Side-chain changes in a minibinder against an OmpR/PhoB-type domain-containing protein

The binder covered an exposed strand edge, a neighbouring helix and nearby loops of the target, an OmpR/PhoB-type domain-containing protein from an Actinomycetota bacterium. All structures and binding outcomes described here were computed, and none was measured.

Target sequence: MASGDAASGMDDGTVNAYSVSDVRVLAIGAGQVQPVVEVLRDAGFHVDECHDGTTGYDGYGVVLMDPMAGLSGRRPTLAVTAADVLRIDVGQRAITVDGRPMVLTAREYALLAHLMAEPRRVFTRDQLLGDLWGSSWRSDGIVTEYIRRLRGHLVPHGLANCLVTRHGFGYSYNPDAPVTLN

Starting binder, 65 residues: MLYVQLLGENPALYAFDLSRGPPSRRIRREILRRARRRARSPEDLVRAIFELLEERAGFRFRRRR

A model of the two together, with the target as the first chain:
């Protein structure tokens, strides 16, 4: 933007000016969102305000959310991904969600860390069995059970969808899976 | 904690720790002035605003890179 004046779309003479009206903003919650709403309205954005978490996000480019708004029985879906919140701390042998360690058994940790170390790679059940249970002969049902357990640990964080089943083949970790709340 | 989701070509989530309180009106106006100089699109403007809120107002945020 070359210059500032009262009009939005400040790029002078070289490209088409943009319009902030093309981006819709949803603000969910009460007083905590207001200072940010004021900045966005001063910038020219139209902001729809909602006090409960039932408004859908369809057609919005920005969502501001006070987490207490989800107390209406449904939390809004956030556009954050698994890669933004789920981290391996190899030194402590821990996987963290927003910096807080998940409580996992050694086998659960090993499986989740294994999948996360090679994002999007599809591991067959036989590969996971061999890699994590060693040369011990076991059915691939044990891998399915541990995936179910891991999903159980991930559901409260909206992250169960980051473990992707490839039916007839195996499993992968999707770092771009959106975090869903509720 | 305040969450801000950007939905579009470059999605992101910011999480702001508001324990230091909201920025003053004067600071918000300066943030907007600086953000308009940087931005090339409405999505760019929003991103610039939140980057400057963190820098100027002491909001803490997380975003995907």
């Amino acid at each position: 933007m070359a210059s500032g004046d009262a009009a939005s779309g400040m790029d002078d003479g070289t490209v088409n000016a943009y319009s902030v009206s093309d981006v819709r903003v949803l603000a969910i919650g009460a007083g905590q969102v207001q200072p940010v709403v004021e900045v966005l309205r001063d910038a020219g954005f139209h902001v729809d305000e909602c006090h409960d978490g039932t408004t859908g996000y369809d057609g919005y480019g920005v969502v501001l959310m006070d987490p207490m708004a989800g107390l209406s029985g449904r939390r809004p879906t956030l556009a954050v991904t698994a890669a933004d919140v789920l981290r391996i701390d190899v030194g402590q042998r821990a996987i963290t969600v927003d910096g807080r360690p998940m409580v996992l058994t050694a086998r659960e940790y090993a499986l989740l860390a294994h999948l996360m170390a090679e994002p999007r790679r599809v591991f067959t059940r036989d590969q996971l069995l061999g890699d994590l249970w060693g040369s011990s002969w076991r059915s691939d049902g044990i891998v399915t059970e541990y995936i179910r357990r891991l999903r159980g640990h991930l559901v409260p964080h909206g992250l169960a969808n980051c473990l992707v089943t490839r039916h007839g083949f195996g499993y992968s970790y999707n770092p771009d899976a959106p975090v869903t709340l509720n | 904690m305040l969450y801000v989701q950007l939905l579009g070509e470059n999605p992101a989530l910011y999480a702001f720790d508001l324990s230091r309180g909201p920025p003053s009106r004067r600071i918000r106006r300066e943030i907007l002035r600086r953000a308009r100089r940087r931005a090339r699109s409405p999505e760019d403007l929003v991103r610039a605003i939140f980057e400057l809120l963190e820098e100027r107002a002491g909001f803490r945020f997380r975003r995907r890179r």

The binder's first strand paired with the target's edge through backbone hydrogen bonds to target Gly61, Val63 and Met65, while its two helices lay against adjoining, largely nonpolar surface. Each round altered the best design so far, called the reference.

In round 1, L45T+R62F was predicted to render the binder neither more nor less potent. Binder Leu45, in the second helix, had rested on target Phe45, and threonine kept that contact, perhaps through its methyl group. Binder position 62 made no steady contact as either residue. The starting design remained the reference.

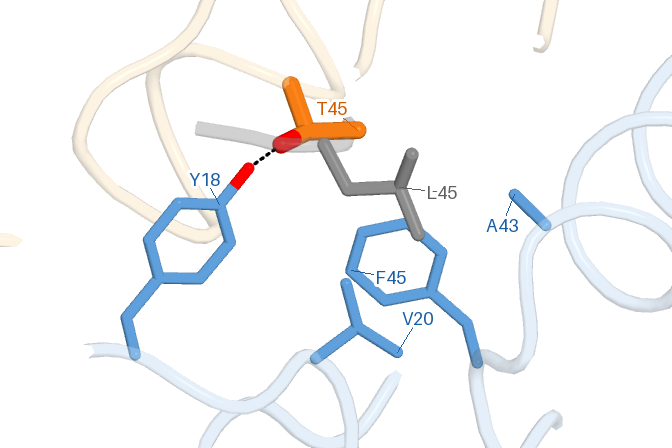
L45T near target Tyr18, Val20, Ala43 and Phe45; in all close-ups the old side chain is gray, the new one orange and the target's residues blue. These views use one predicted model apiece and draw its polar contacts as dashes; the text goes by what most predictions agree on, which may be fewer bonds.

Round 2 evaluated A39V+R40Y, which was predicted to bind more weakly than the reference. Both binder residues lay in the loop between the helices and had only grazed target Tyr18. The variant could not be placed reliably, and such marginal contacts did not explain the loss.

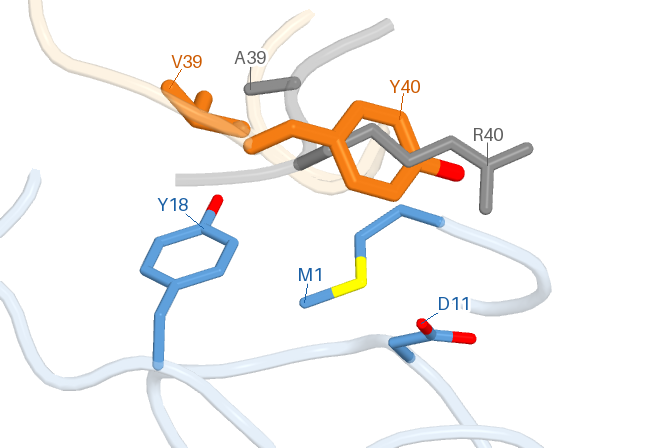
A39V+R40Y, laid onto the reference pose, with target Met1, Asp11 and Tyr18.

The change in round 3 was L7A+L45A, and the modelled hold was looser. Binder Leu7 had lain against target Gly61 at the end of the paired strand, and binder Leu45 against target Phe45. No dependable pose emerged. Alanine can still form backbone hydrogen bonds, so lost nonpolar bulk was the likelier cause.

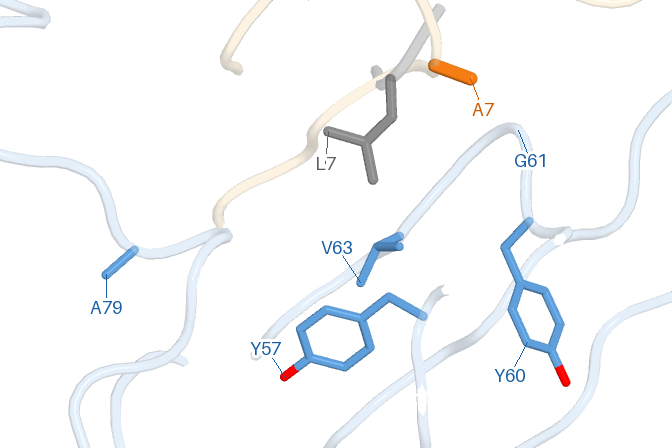
L7A with target Tyr57, Tyr60, Gly61, Val63 and Ala79.

Relative to the reference, Q5S+R28N+A39F in round 4 was expected to bind far worse. Binder Gln5 had reached from the paired strand to target Leu78 and Ala79. Binder Arg28, in the first helix, had formed a salt bridge with target Glu38 and leaned on target Val39. Shorter residues could have forfeited these contacts, but the pose was uncertain and the added loop phenylalanine may also have mattered.

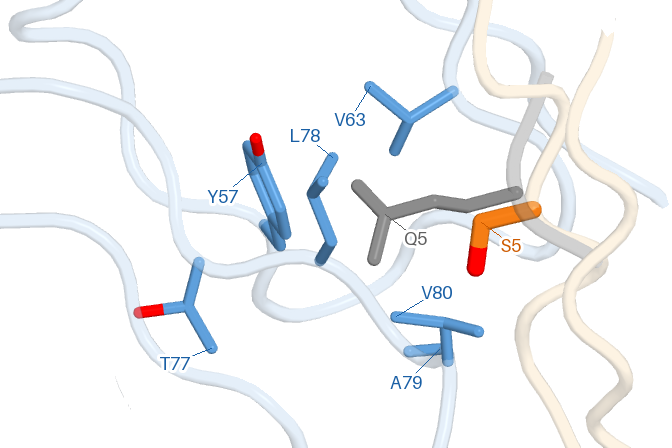
Q5S, laid onto the reference pose, with target Val63, Leu78, Ala79 and Val80.

In round 5, R28F+A39F rendered the binder less potent by prediction, again without a trustworthy pose. Phenylalanine at binder position 28 offered nonpolar surface for target Val39 but no charge for target Glu38. This round and the previous one were consistent with a useful salt bridge, although both also carried A39F.

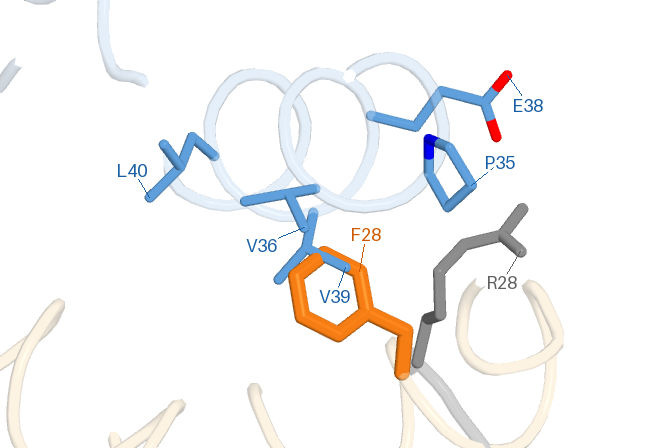
R28F, laid onto the reference pose, with target Pro35, Glu38 and Val39.

Round 6 evaluated A12M+P22S, computed to bind about as strongly as the reference. Binder position 12, in the second strand, had no lasting contact before or after, and serine at loop position 22 touched target Pro35 as proline had. The pose shifted and binder Arg28 gained a salt bridge to target Asp42, without net benefit. The changes were not retained.

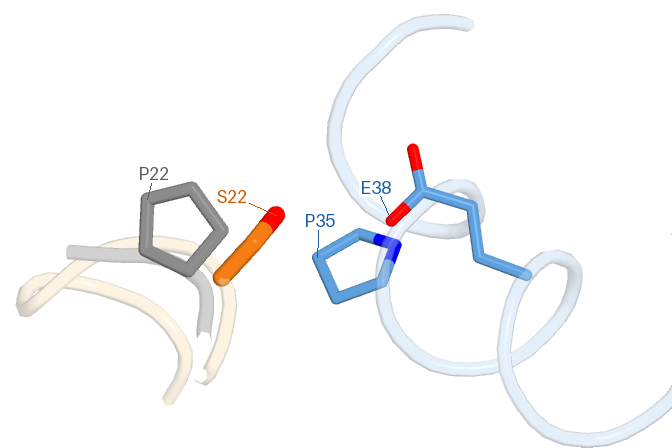
P22S with target Pro35 and Glu38.

The change in round 7 was M1E+R40V, and the predicted hold was looser. Binder Met1 had brushed target Met65 and Pro67, and binder Arg40 had brushed target Tyr18. Glutamate might have been unwelcome on this acidic target, but no clear pose was obtained and the old contacts said little.

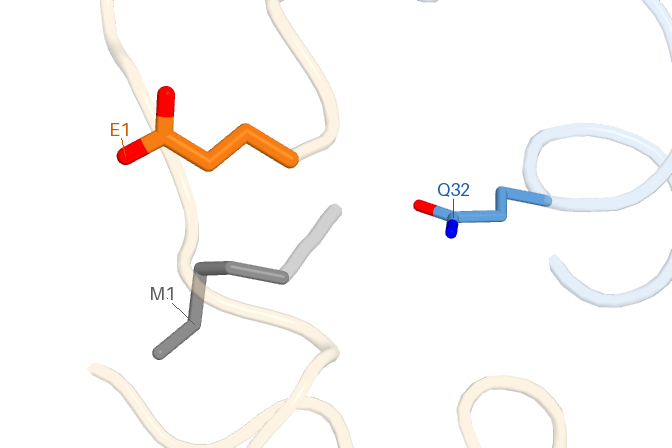
M1E with target Gln32.

Relative to the reference, A12S+P42A in round 8 was expected to bind better. Binder position 12 still made no steady contact. Early in the binder's second helix, Pro42 had covered target Tyr18, Val20 and Val23, whereas alanine met only the valines. Binder Tyr3 also left target Leu78, and binder Ile49 left target Val39. These losses did not explain the gain, though alanine may have let the helix settle more comfortably. The variant became the reference, with both changes carried forward.

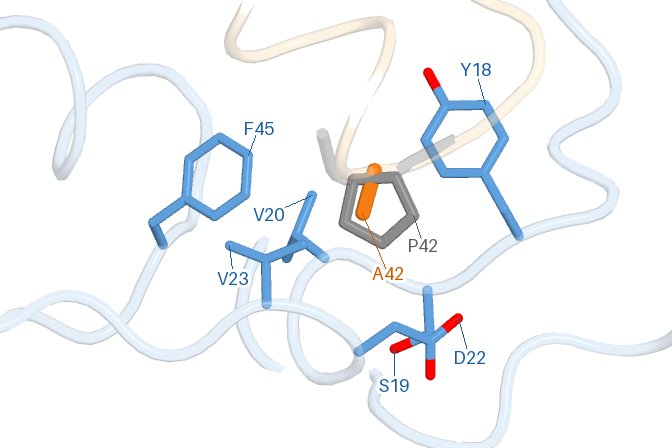
P42A with target Tyr18, Val20, Val23 and Phe45.

In round 9, L6E+R28P+R40L was predicted to render the binder far less potent, and its position on the target was unresolved. Glutamate replaced a binder strand leucine that had sat on nonpolar target Val62. Proline removed the charge facing target Glu38 and could have distorted the first helix. Either might have sufficed, while binder Arg40 had little contact to lose.

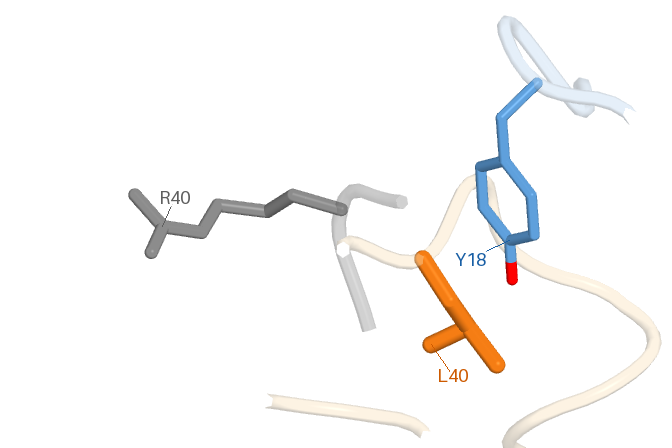
R40L, laid onto the reference pose, with target Tyr18.

Round 10 evaluated R40G+F50T, which was modelled to bind far more weakly than the reference. Binder Phe50, in the second helix, had packed against target Val36 and Leu40, a nonpolar patch that small, polar threonine would cover poorly. Glycine may also have loosened the binder's loop. No reliable pose was available to support either explanation.

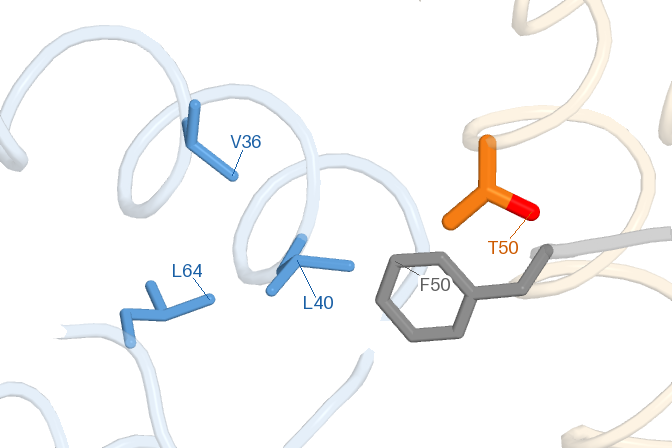
F50T with target Val36, Leu40 and Leu64.

The change in round 11 was Y3V+L7W+R64Y, and the computed hold was neither tighter nor looser. Binder Val3 and Trp7 kept the backbone hydrogen bonds to target Met65 and Gly61. The valine still touched target Pro67 and traded target Leu181 for Met65 and Pro76, while the tryptophan lost leucine's packing on Gly61. Binder Tyr64 reached target Val80 where arginine had made no steady contact. Gains and losses may have cancelled, and the reference stood.

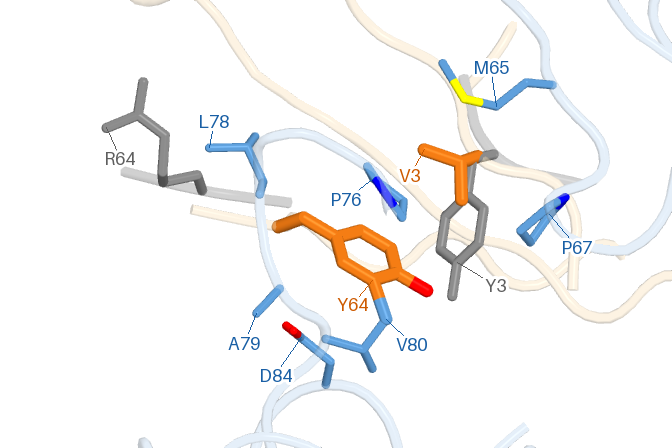
Y3V+R64Y, with the old binder laid onto the new pose, near target Met65, Pro67, Pro76 and Val80.

Relative to the reference, L13W+R40M+L45F in round 12 was expected to bind far worse. Binder Leu13, in the second strand, had fitted against target Leu78 and Val80, and binder Leu45 against target Phe45. Larger rings might have crowded both sites, although the complex could not be modelled with confidence. Binder Arg40, despite its slight contact, had again been replaced in a weaker variant, but never alone.

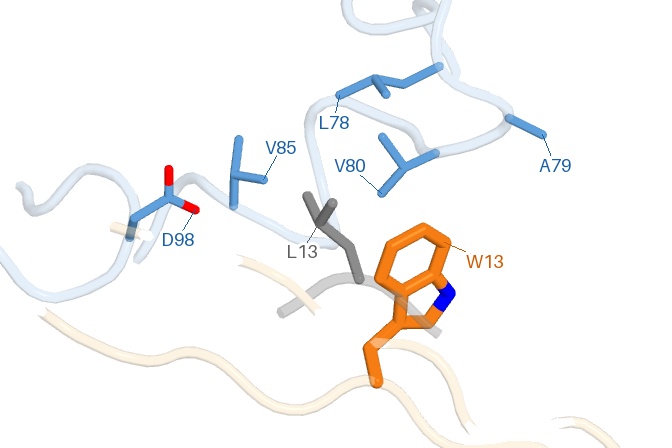
L13W, laid onto the reference pose, with target Leu78, Ala79 and Val80.

In round 13, Q5F+A42R+L45Y rendered the binder far less potent by prediction, with no convincing pose. Binder Gln5 had hydrogen-bonded to the backbone of target Ala79, which a phenylalanine side chain cannot do. Arginine brought length and charge to the spot facing target Val20 and Val23, and tyrosine added bulk opposite target Phe45. Any of these could have contributed.

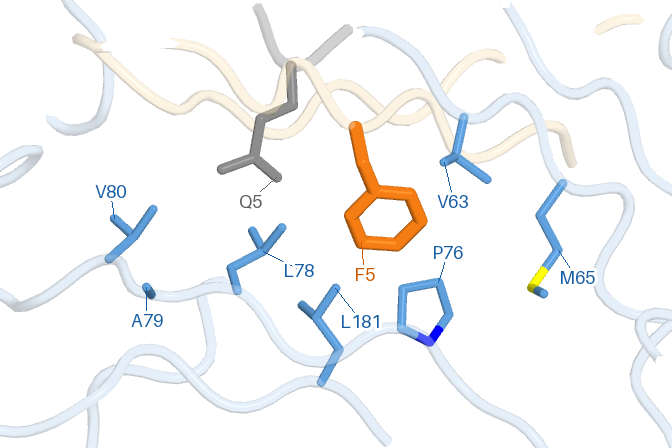
Q5F with target Val63, Met65, Leu78 and Ala79.

Round 14 evaluated A15E+F16L+L32I, which was predicted to bind far more strongly than the reference. In the binder's first helix, Ile32 kept leucine's contacts with target Asp42 and Ala43 and added target Val39, suggesting that its branched shape fitted well. In the second strand, binder Glu15 lost alanine's faint contact with target Asp98, and binder Leu16 newly grazed target Val36. The pose shifted, moving binder Leu2 from target Val36 to Gln32 and Asp66 and returning binder Tyr3 to target Leu78. No single change could be credited, and all three entered the new reference.

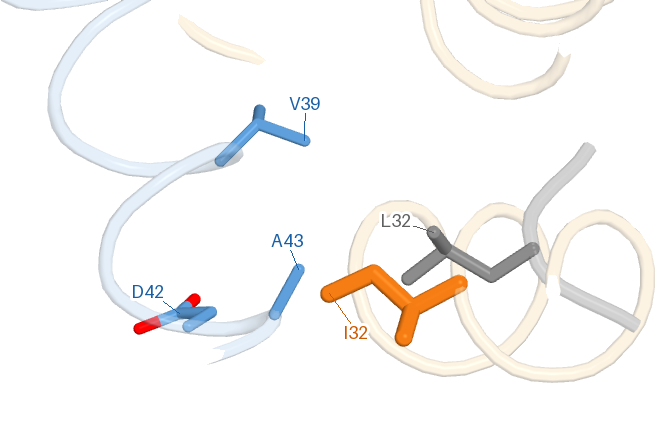
L32I with target Val39, Asp42 and Ala43.

The change in round 15 was E43L+L45A, and the modelled hold was looser. Binder Ala45 kept the contact with target Tyr18 but lost target Phe45, which both leucine and threonine had reached. Binder Leu43 only skimmed target Val23, Gly61 and Val62, where glutamate had skimmed Val23, and binder Tyr3 slipped off target Met65 and Leu78. As in round 3, alanine seemed too short at binder position 45.

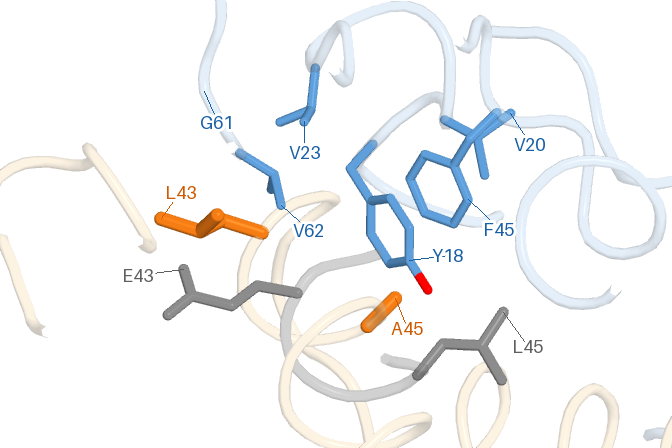
E43L+L45A with target Tyr18, Val23, Phe45, Gly61 and Val62.

Relative to the reference, Q5F+P22F in round 16 was expected to bind far worse. Binder Phe5 kept the backbone pairing with target Val63 and spread onto target Met65, Pro76 and Leu181, but lost the hydrogen bond to target Ala79. Binder Phe22 extended beyond target Pro35 to Val36 and Val39. The pose shifted, and binder Leu2 left target Gln32 and Asp66. Broader nonpolar contact apparently failed to make up for the lost bond and altered seating.

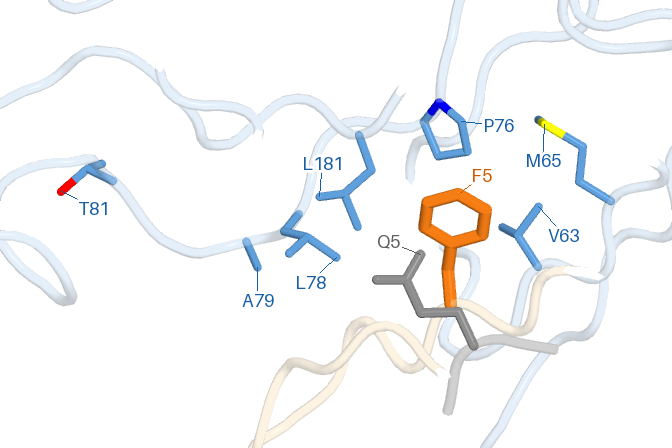
Q5F with target Val63, Met65, Pro76, Leu78, Ala79 and Leu181.

In round 17, L6V+A42T was predicted to render the binder less potent. Binder Val6 no longer reached target Val62 and merely grazed Gly61, while binder Val4 lost target Leu64. Binder Thr42 kept target Val23 but exchanged target Val20 for Phe45. Shortening one side chain and enlarging the other may have unsettled the packing beside the paired strand.

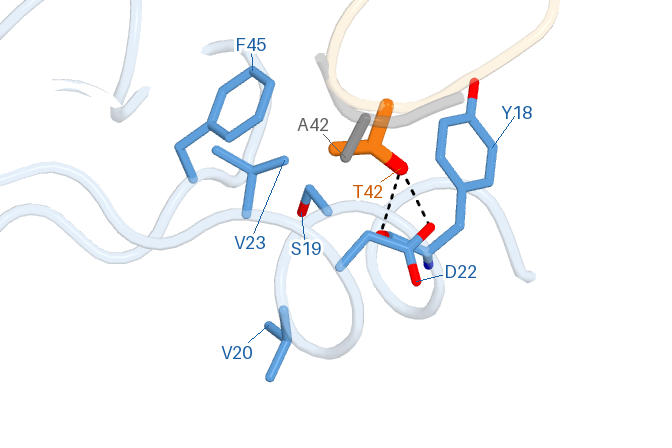
A42T with target Tyr18, Val20, Val23 and Phe45.

Round 18 evaluated L7H+A42N, computed to bind far more weakly than the reference. Binder His7 kept its contacts with target Gly61 and Pro178, gave up Ala79, and added Tyr57 and a hydrogen bond to the Tyr60 backbone. Binder Asn42 hydrogen-bonded to target Asp22 but lost target Val20. Polar groups must shed water to bind, and these new bonds perhaps did not repay that cost.

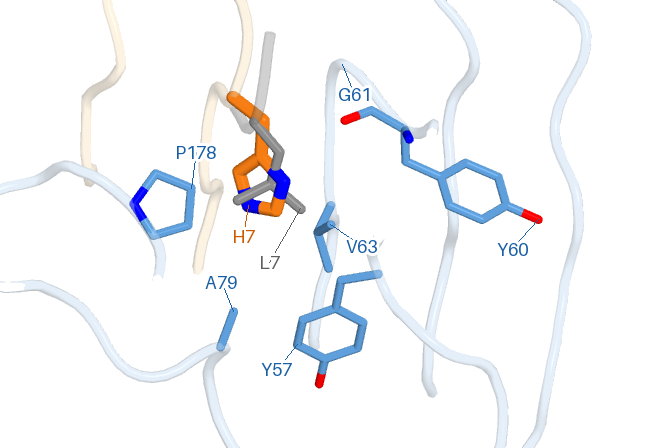
L7H with target Tyr57, Tyr60, Gly61, Ala79 and Pro178.

The best design was that of round 14, carrying A12S+A15E+F16L+L32I+P42A. It had a confidently modelled interface and was predicted to bind far better than the starting binder.

Final binder: MLYVQLLGENPSLYELDLSRGPPSRRIRREIIRRARRRARSAEDLVRAIFELLEERAGFRFRRRR

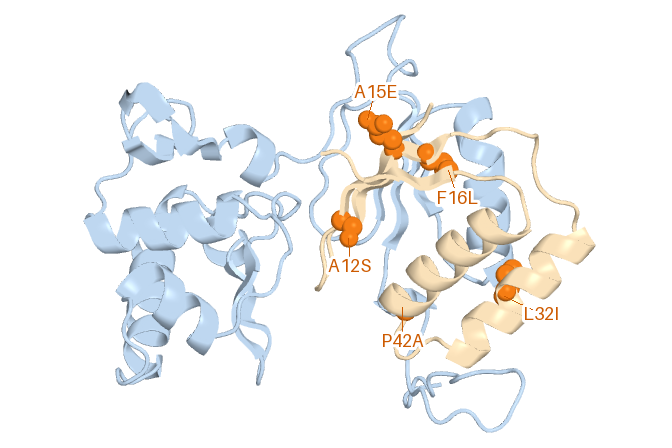
The whole final complex, with the target pale blue, the binder pale orange and side chains that differ from the start as orange spheres.

The predictions favored a binder strand paired through positions 3, 5 and 7 with target Met65, Val63 and Gly61. Along it, they favored binder Gln5 for bonding to the target Ala79 backbone, Leu6 against target Val62, and leucine at position 7, although Val3 and Trp7 were tolerated in one variant. Binder Leu13 suited target Leu78. The first helix fared best with Arg28 facing target Glu38 and Asp42, and Ile32 against target Val39 and Ala43. The second fared best with a small Ala42 against target Val20 and Val23, a medium-sized residue at position 45 against target Phe45, and a large nonpolar Phe50 against target Val36.

Because changes always came in groups, these preferences remained inferences. The predictions disfavored replacing binder Gln5, Leu6, Arg28 or Arg40, placing larger polar residues at position 42, and using alanine or aromatic rings at position 45. They favored side chains sized to each patch over added bulk or extra hydrogen bonds.